The target is the cell division protein ZapA from Lachnospiraceae, possibly a single domain of it: MSSKNTVTVVIGGKVTTLSGYESEEYLQRVAAYLNHKMNELSEIKGWNRMTAELKNTLLALNIADDYFKARNQAEVFDEDLQNKDKELYELKQQIVELQMELDELTSPDELPSGKDKYKSSRNH

The starting design is a 66-residue minibinder: MSDDDRDDEARRMGRLLLEEFRRIVRDNGLDPSDPDDRRLIEALRDAMISFYRRFAESIRRLRARR

Backbone model:
């Protein structure tokens, strides 16, 4: 039976209590991510004098931007995996076909075709 | 889902972002002729443009998958 975890973290210089069903390590990584984004945004001149609303809007937009960047990259990776799976399947089929041809060539009862009614000689 | 439906979704997001931009500038009393307020307006605009580009890219990739 899972239970909620309660973790105390620092976000934006303020002690904050988070709770949820995720691990404490995960909740600390979320706090670290938010602090990193806030630090990057703090380089905007005048950041310390912005209203809380404007600060929150800029933070939210940058998080949403990161989300779609990561989503777009995950879609590229998924396409690459699908292509590699297709190549692997094709190679496995080629191996099976080669194994079957080798088995036929090593059969001792293969008989030459000795007669012809028609002579188009196209073996080469 | 058609290519027109996805284009409509991107246009709807762009319009929502523009409406939100205007609201924030108005509600916070930001004056574009004030250099400090202009920096804040430009930071907000740049963040919205960056988000919109990635959102539109996500929609475009869905079209390309067929």
């Amino acid at each position: 039976m899972s239970s909620k975890n309660t973790v105390t973290v620092v976000i934006g210089g303020k002690v904050t209590t988070l709770s949820g069903y995720e691990s404490e390590e995960y909740l600390q990584r979320v706090a670290a991510y938010l602090n990193h984004k806030m630090n990057e945004l703090s380089e905007i001149k005048g950041w310390n004098r912005m209203t809380a609303e404007l600060k929150n809007t800029l933070l939210a937009l940058n998080i949403a931007d990161d989300y779609f960047k990561a989503r777009n990259q995950a879609e590229v990776f998924d396409e690459d995996l699908q292509n590699k799976d297709k190549e692997l399947y094709e190679l496995k089929q080629q191996i099976v076909e080669l194994q079957m041809e080798l088995d036929e060539l090593t059969s001792p009862d293969e008989l030459p075709s000795g007669k012809d009614k028609y002579k188009s000689s196209r073996n080469h | 889902m058609s290519d027109d439906d996805r284009d409509d979704e991107a246009r709807r997001m762009g319009r929502l972002l523009l409406e939100e931009f205007r609201r924030i500038v108005r509600d916070n009393g930001l004056d574009p002729s004030d250099p400090d307020d202009r920096r804040l307006i430009e930071a907000l605009r740049d963040a919205m443009i960056s988000f919109y580009r990635r959102f539109a890219e996500s929609i475009r990739r869905l079209r390309a998958r067929r």

The site runs from target Ile44 to Gln82 and is mostly helical. It offers nonpolar side chains such as Met50, Leu54, Leu61 and Phe68, basic ones such as Lys45 and Arg49, and acidic ones including Glu53, Asp65, Glu75, Asp78 and Glu79. All structures and outcomes here are computed, and no experiment has tested them. Swaps are always in the binder, and the starting design, which has no reliable docked pose, is the first running best.

## Mutant 1

Ala43 to Ile and Phe51 to Tyr together rank lower than the start. Both enlarge side chains on the binder's second helix, but neither design docks reliably, so contacts cannot explain the drop.

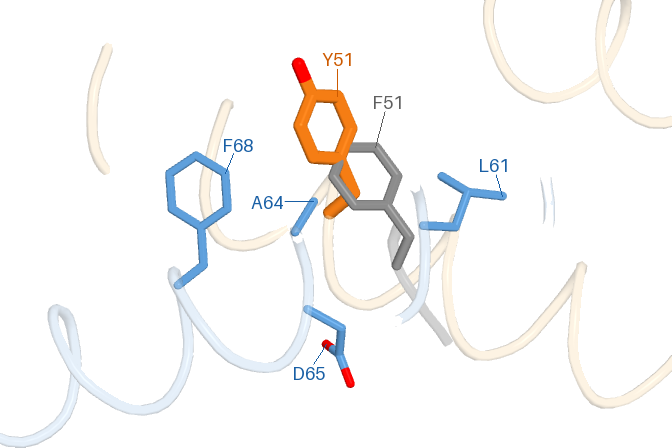
Phe51 to Tyr near target Leu61, Ala64, Asp65 and Phe68, with the old side chain gray, the new one orange and target residues blue. These views use one predicted model apiece and draw its polar contacts as dashes; the description keeps to bonds found in a majority of the models.

## Mutant 2

Phe55 to Tyr with Arg66 to Ser leaves the ranking essentially unchanged. Tyr55 rests against target Phe68, while Ser66, at the binder's tip, finds no lasting partner. The start remains the running best.

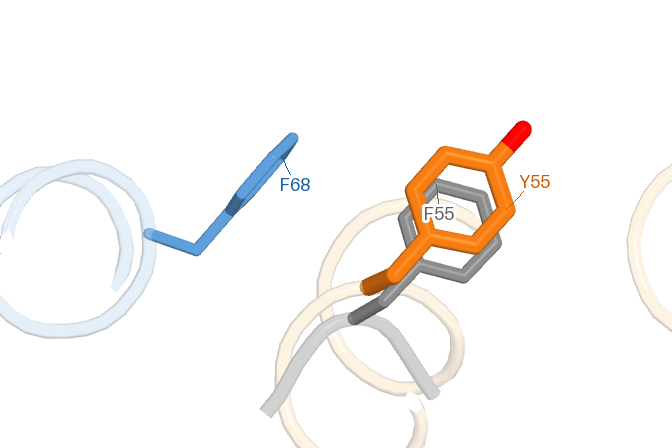
Phe55 to Tyr beside target Phe68.

## Mutant 3

For Arg39 to Leu with Leu40 to Gln, the predicted effect is strongly positive. The binder now has a defined pose, with Leu39 against target Lys45 and Gln40 against target Met50 and Leu54. Losing a positive charge near target Lys45 and Arg49 may relieve repulsion, though neither swap is tested alone. Both carry forward.

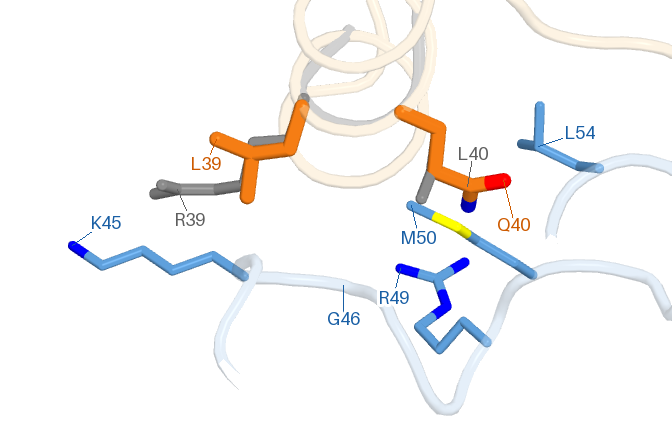
Arg39 to Leu and Leu40 to Gln near target Lys45, Arg49, Met50 and Leu54.

## Mutant 4

Gln40 to Ile and Ala43 to Thr rank about level with the running best. Ile40 keeps target Met50 but loses Leu54, while Thr43 adds target Leu58 to alanine's contact with Ile44. Binder Glu20 also comes close to the like-charged target Glu53. Gains and losses may cancel, and neither swap is kept.

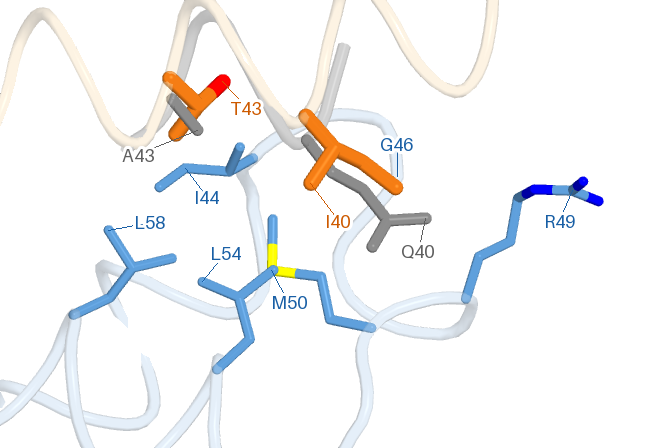
Gln40 to Ile and Ala43 to Thr near target Ile44, Met50, Leu54 and Leu58.

## Mutant 5

Combining Asp34 to Gln, Phe51 to His and Glu57 to Lys ranks far lower, and the pose becomes unreliable. Phe51 had covered target Leu61, Ala64 and Phe68, a nonpolar patch that probably suits polar histidine poorly. Glu57 had hydrogen-bonded to target Asn72, and Asp34 only grazed target Arg49. Any of the three could contribute.

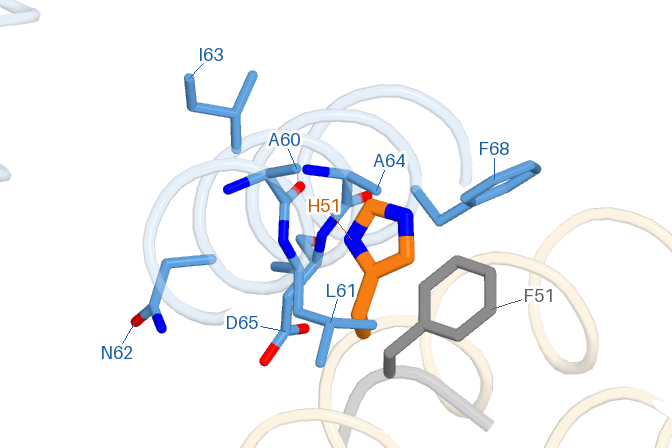
Phe51 to His, overlaid on the earlier pose, near target Leu61, Ala64, Asp65 and Phe68.

## Mutant 6

Arg6 to Ala with Phe55 to Tyr has a positive predicted effect. Position 6, on the first helix, has no steady partner before or after, and either ring at 55 lies against target Phe68, so the contacts do not explain the gain. This becomes the running best.

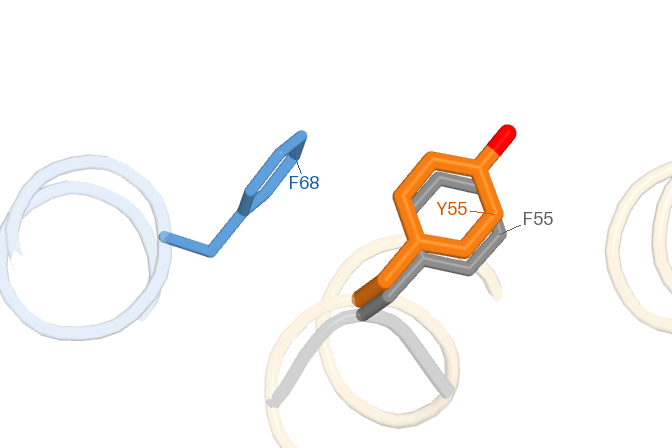
Phe55 to Tyr next to target Phe68.

## Mutant 7

With Gln40 to Arg and Leu44 to Ala, the design ranks much lower and no longer docks reliably. Both original residues touched target Leu54, and Gln40 also met Met50. Alanine removes most of a nonpolar side chain, while arginine adds positive charge near target Arg49; either could unsettle this region.

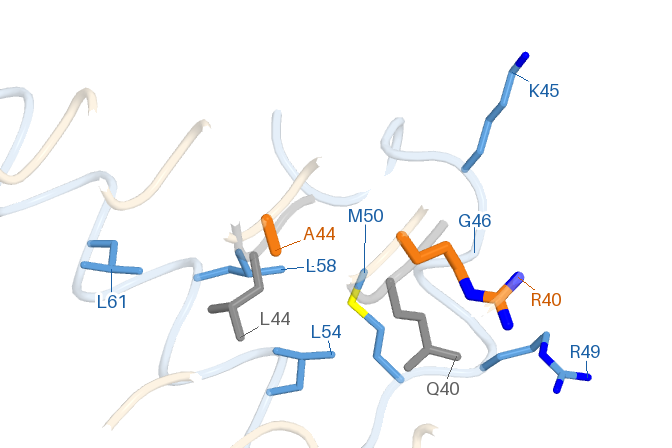
Gln40 to Arg and Leu44 to Ala, overlaid on the earlier pose, near target Arg49, Met50 and Leu54.

## Mutant 8

The predicted effect of Tyr55 to His plus Arg65 to Glu is strongly negative. No dependable pose remains. Arg65 had formed a salt bridge with target Asp78, and glutamate would face an acidic cluster, probably repelling it. Histidine also offers target Phe68 a smaller, more polar ring.

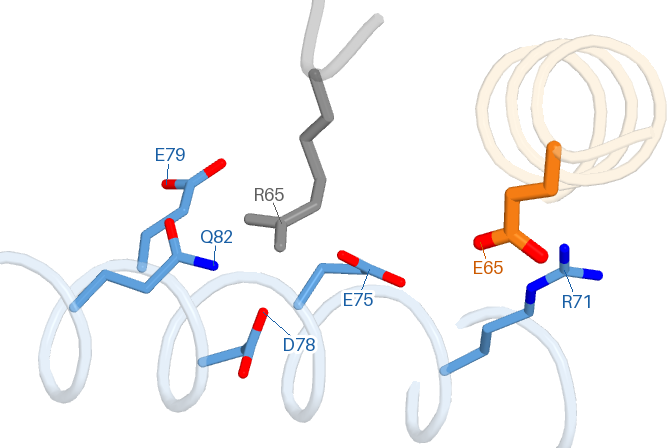
Arg65 to Glu, overlaid on the earlier pose, near target Glu75, Asp78, Glu79 and Gln82.

## Mutant 9

Asn28 to Thr paired with Leu44 to Ala falls far lower in the ranking. Docking again becomes uncertain. Asn28 had hydrogen-bonded to target Thr51 and Glu53, which the shorter threonine may not reach. Ala44 is shared with mutant 7, suggesting that leucine's bulk matters, although both mutants carry a second swap.

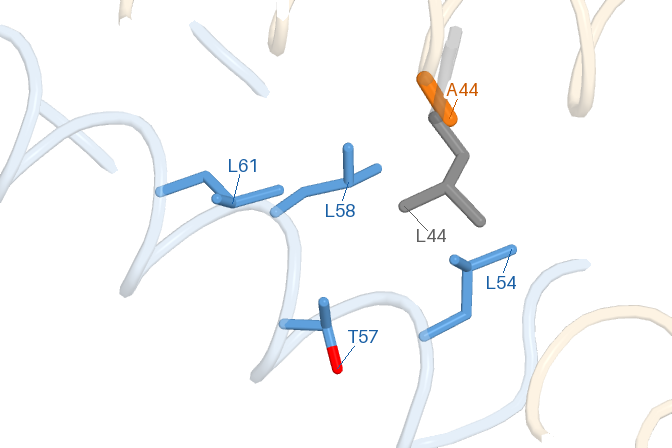
Leu44 to Ala, overlaid on the earlier pose, near target Leu54, Thr57, Leu58 and Leu61.

## Mutant 10

Ile24 to Leu, Gln40 to Lys and Arg54 to Gln have a roughly neutral predicted effect. Leu24 touches target Glu53 as well as Thr57, while Lys40 retains only target Met50. Gln54 gives up the salt bridge to target Asp65, but removes a like charge beside Lys69 and adds a hydrogen bond to Asn72. Binder Asp36 stops packing against target Arg49. The running best stands.

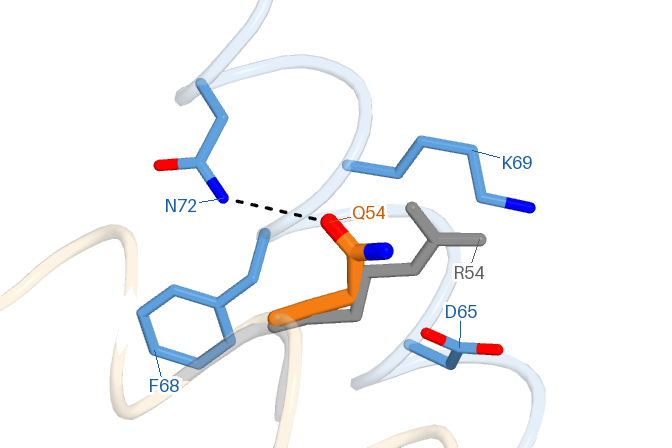
Arg54 to Gln among target Asp65, Phe68, Lys69 and Asn72.

## Mutant 11

Ile24 to Leu, Asp36 to Glu and Arg54 to Ser rank higher. Leu24 spans target Glu53, Leu54 and Thr57, and Glu36 preserves the salt bridge to target Arg49. Ser54 replaces the salt bridge to target Asp65 with a hydrogen bond, keeps the Phe68 and Asn72 contacts, and puts no charge beside Lys69.

Binder Phe51 now also meets target Asp65, while target Leu54 gains binder Asn28 and loses binder Gln40 and Leu44. The benefit may come from this overall resettling, and all three swaps carry forward.

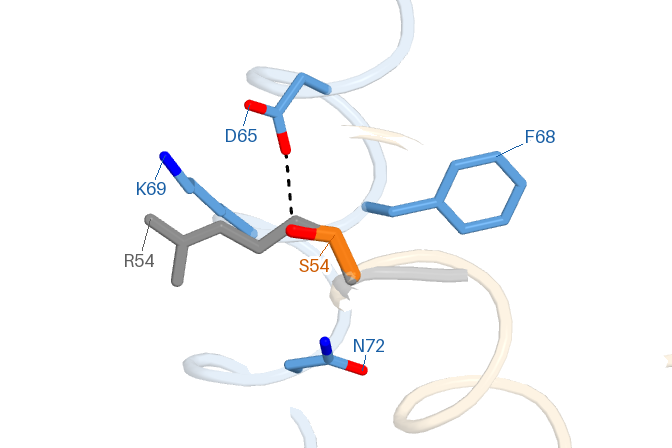
Arg54 to Ser among target Asp65, Phe68, Lys69 and Asn72.

## Mutant 12

Ala47 to Asp with Ser50 to Glu has a large negative predicted effect. Asp47 gains a hydrogen bond to target Asn62, but presses a charge against Leu58 and Leu61. Glu50 reaches target Lys69 for a salt bridge, yet crowds Asp65 with like charge where serine had hydrogen-bonded. These mismatches probably outweigh the new bonds. Binder Ser54 also loses its packing against target Phe68, and binder Arg65 its bridge to target Glu75.

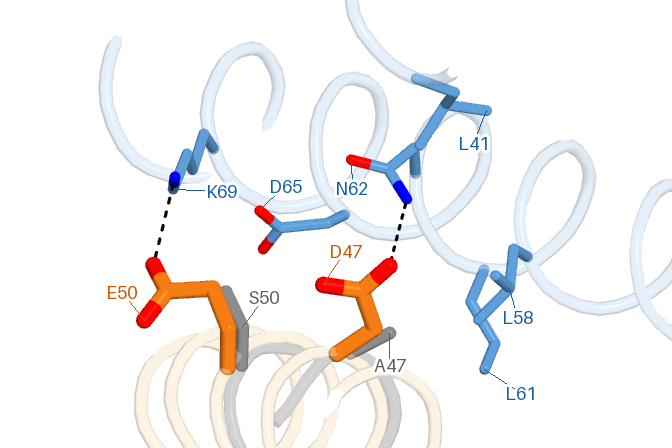
Ala47 to Asp and Ser50 to Glu near target Leu58, Leu61, Asn62, Asp65 and Lys69.

## Mutant 13

Gln40 to Arg, Met48 to Arg and Phe51 to Pro together rank far lower. The pose is lost. Gln40 had touched target Met50, and Met48 and Phe51 both lay against target Leu61. Arginine brings charge to these nonpolar contacts, and proline removes the ring and probably disrupts the helix.

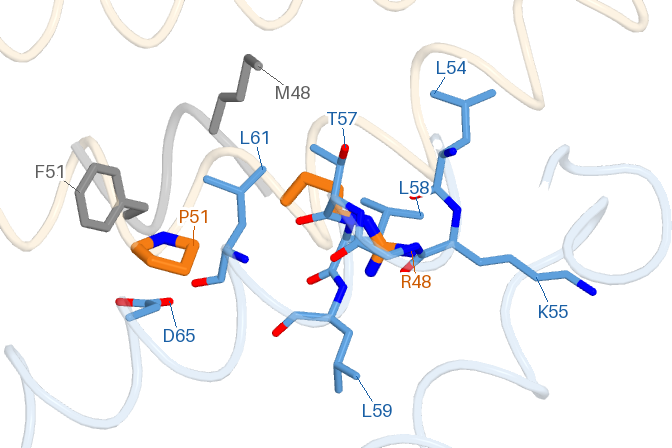
Met48 to Arg and Phe51 to Pro, overlaid on the earlier pose, near target Thr57, Leu58, Leu61 and Asp65.

## Mutant 14

Ala47 to Trp plus Ser58 to Gln places the design much lower. Alanine touched only target Leu61, whereas Trp47 also reaches Leu41, Leu58, Asn62 and Asp65. Gln58 keeps target Phe68 and Asn72 and adds Arg71. Despite the wider contact, binder Ser54 lifts off target Phe68, so the larger side chains may be propping the helices apart.

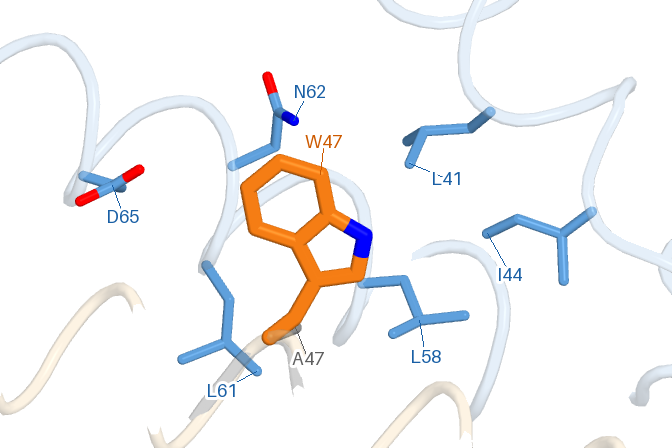
Ala47 to Trp near target Leu41, Leu58, Leu61, Asn62 and Asp65.

## Mutant 15

The predicted effect is negative for Glu36 to Met, Phe51 to Trp and Arg65 to Asn. Trp51 touches the same residues as phenylalanine, and Met36 meets target Arg49 without a salt bridge. Asn65 only brushes target Glu75 and Glu79, where arginine bridged both plus Asp78 and hydrogen-bonded to Gln82. The lost charge pairs are a plausible cause.

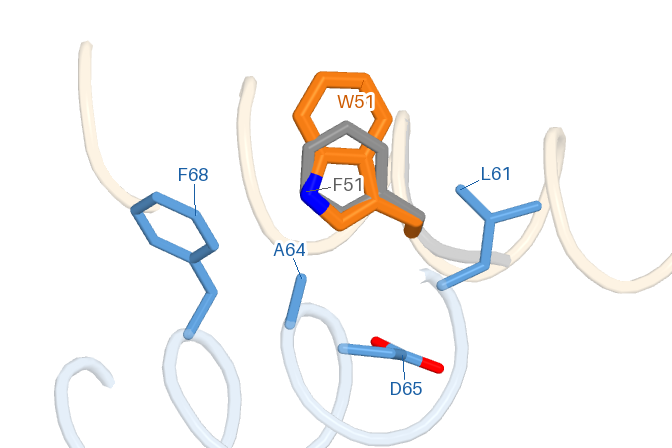
Phe51 to Trp against target Leu61, Ala64, Asp65 and Phe68.

## Mutant 16

Leu30 to Trp with Glu36 to Arg ranks lower. From the loop between the binder's helices, Trp30 settles against target Leu54, which leucine hardly reached. However, Arg36 turns the salt bridge with target Arg49 into a like-charge pairing. Binder Leu24 loses target Leu54 and Thr57, and binder Asn28 loses its bond to target Thr51, suggesting the first helix shifts.

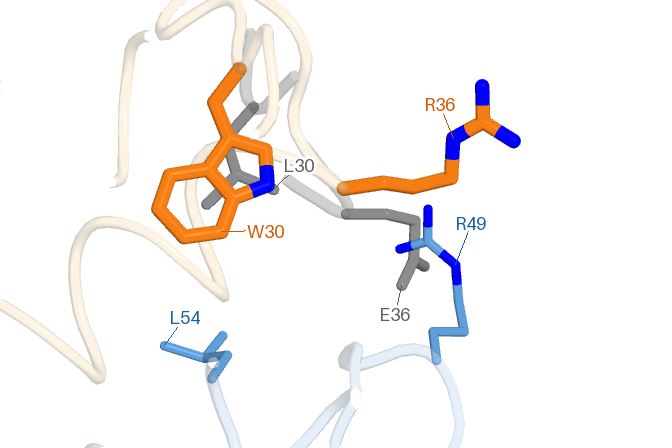
Leu30 to Trp and Glu36 to Arg near target Leu54 and Arg49.

## What the predictions favor

The best design overall is mutant 11, which ranks far higher than the start and has a confidently predicted interface: MSDDDADDEARRMGRLLLEEFRRLVRDNGLDPSDPEDRLQIEALRDAMISFYRSYAESIRRLRARR

It carries Arg6 to Ala, Ile24 to Leu, Asp36 to Glu, Arg39 to Leu, Leu40 to Gln, Arg54 to Ser and Phe55 to Tyr.

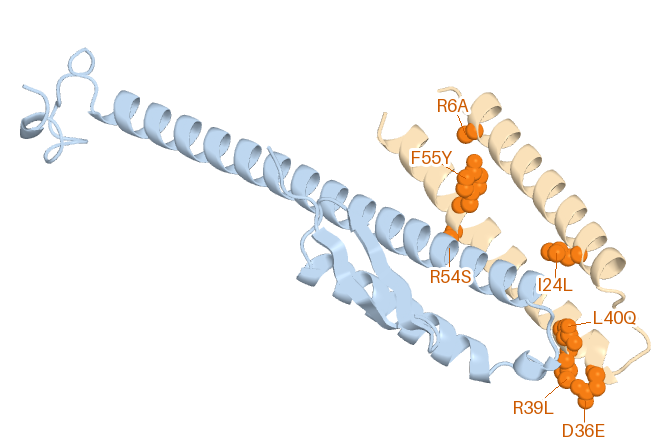
The final complex, with the target pale blue, the binder pale orange and side chains that differ from the start as orange spheres.

Since every mutant combines swaps, preferences at single positions are inferences. The predictions favor a nonpolar center, with binder Ala47, Met48 and Phe51 on target Leu61, and binder Phe51 and Tyr55 on target Phe68. Small serines at binder positions 50, 54 and 58 supply hydrogen bonds to target Asp65 or Asn72, some through the backbone.

Complementary charges flank this center. The models favor an acid at binder position 36 for target Arg49, and arginine at 65 for target Glu75, Asp78 and Glu79. On the first helix, binder Arg23, Leu24 and Asn28 engage the target stretch from Thr51 to Thr57. Uncharged binder Leu39 suits target Lys45, while position 40, facing target Met50, appears to tolerate Gln, Ile or Lys.

Avoid reversing the charges at binder positions 36 and 65, placing acids at 47 and 50, or enlarging 47 and 58 together. Mutants with Arg40, Ala44, or His or Pro at 51 also fare poorly. For this target, the predictions favor well-matched charge and close fit over added bulk.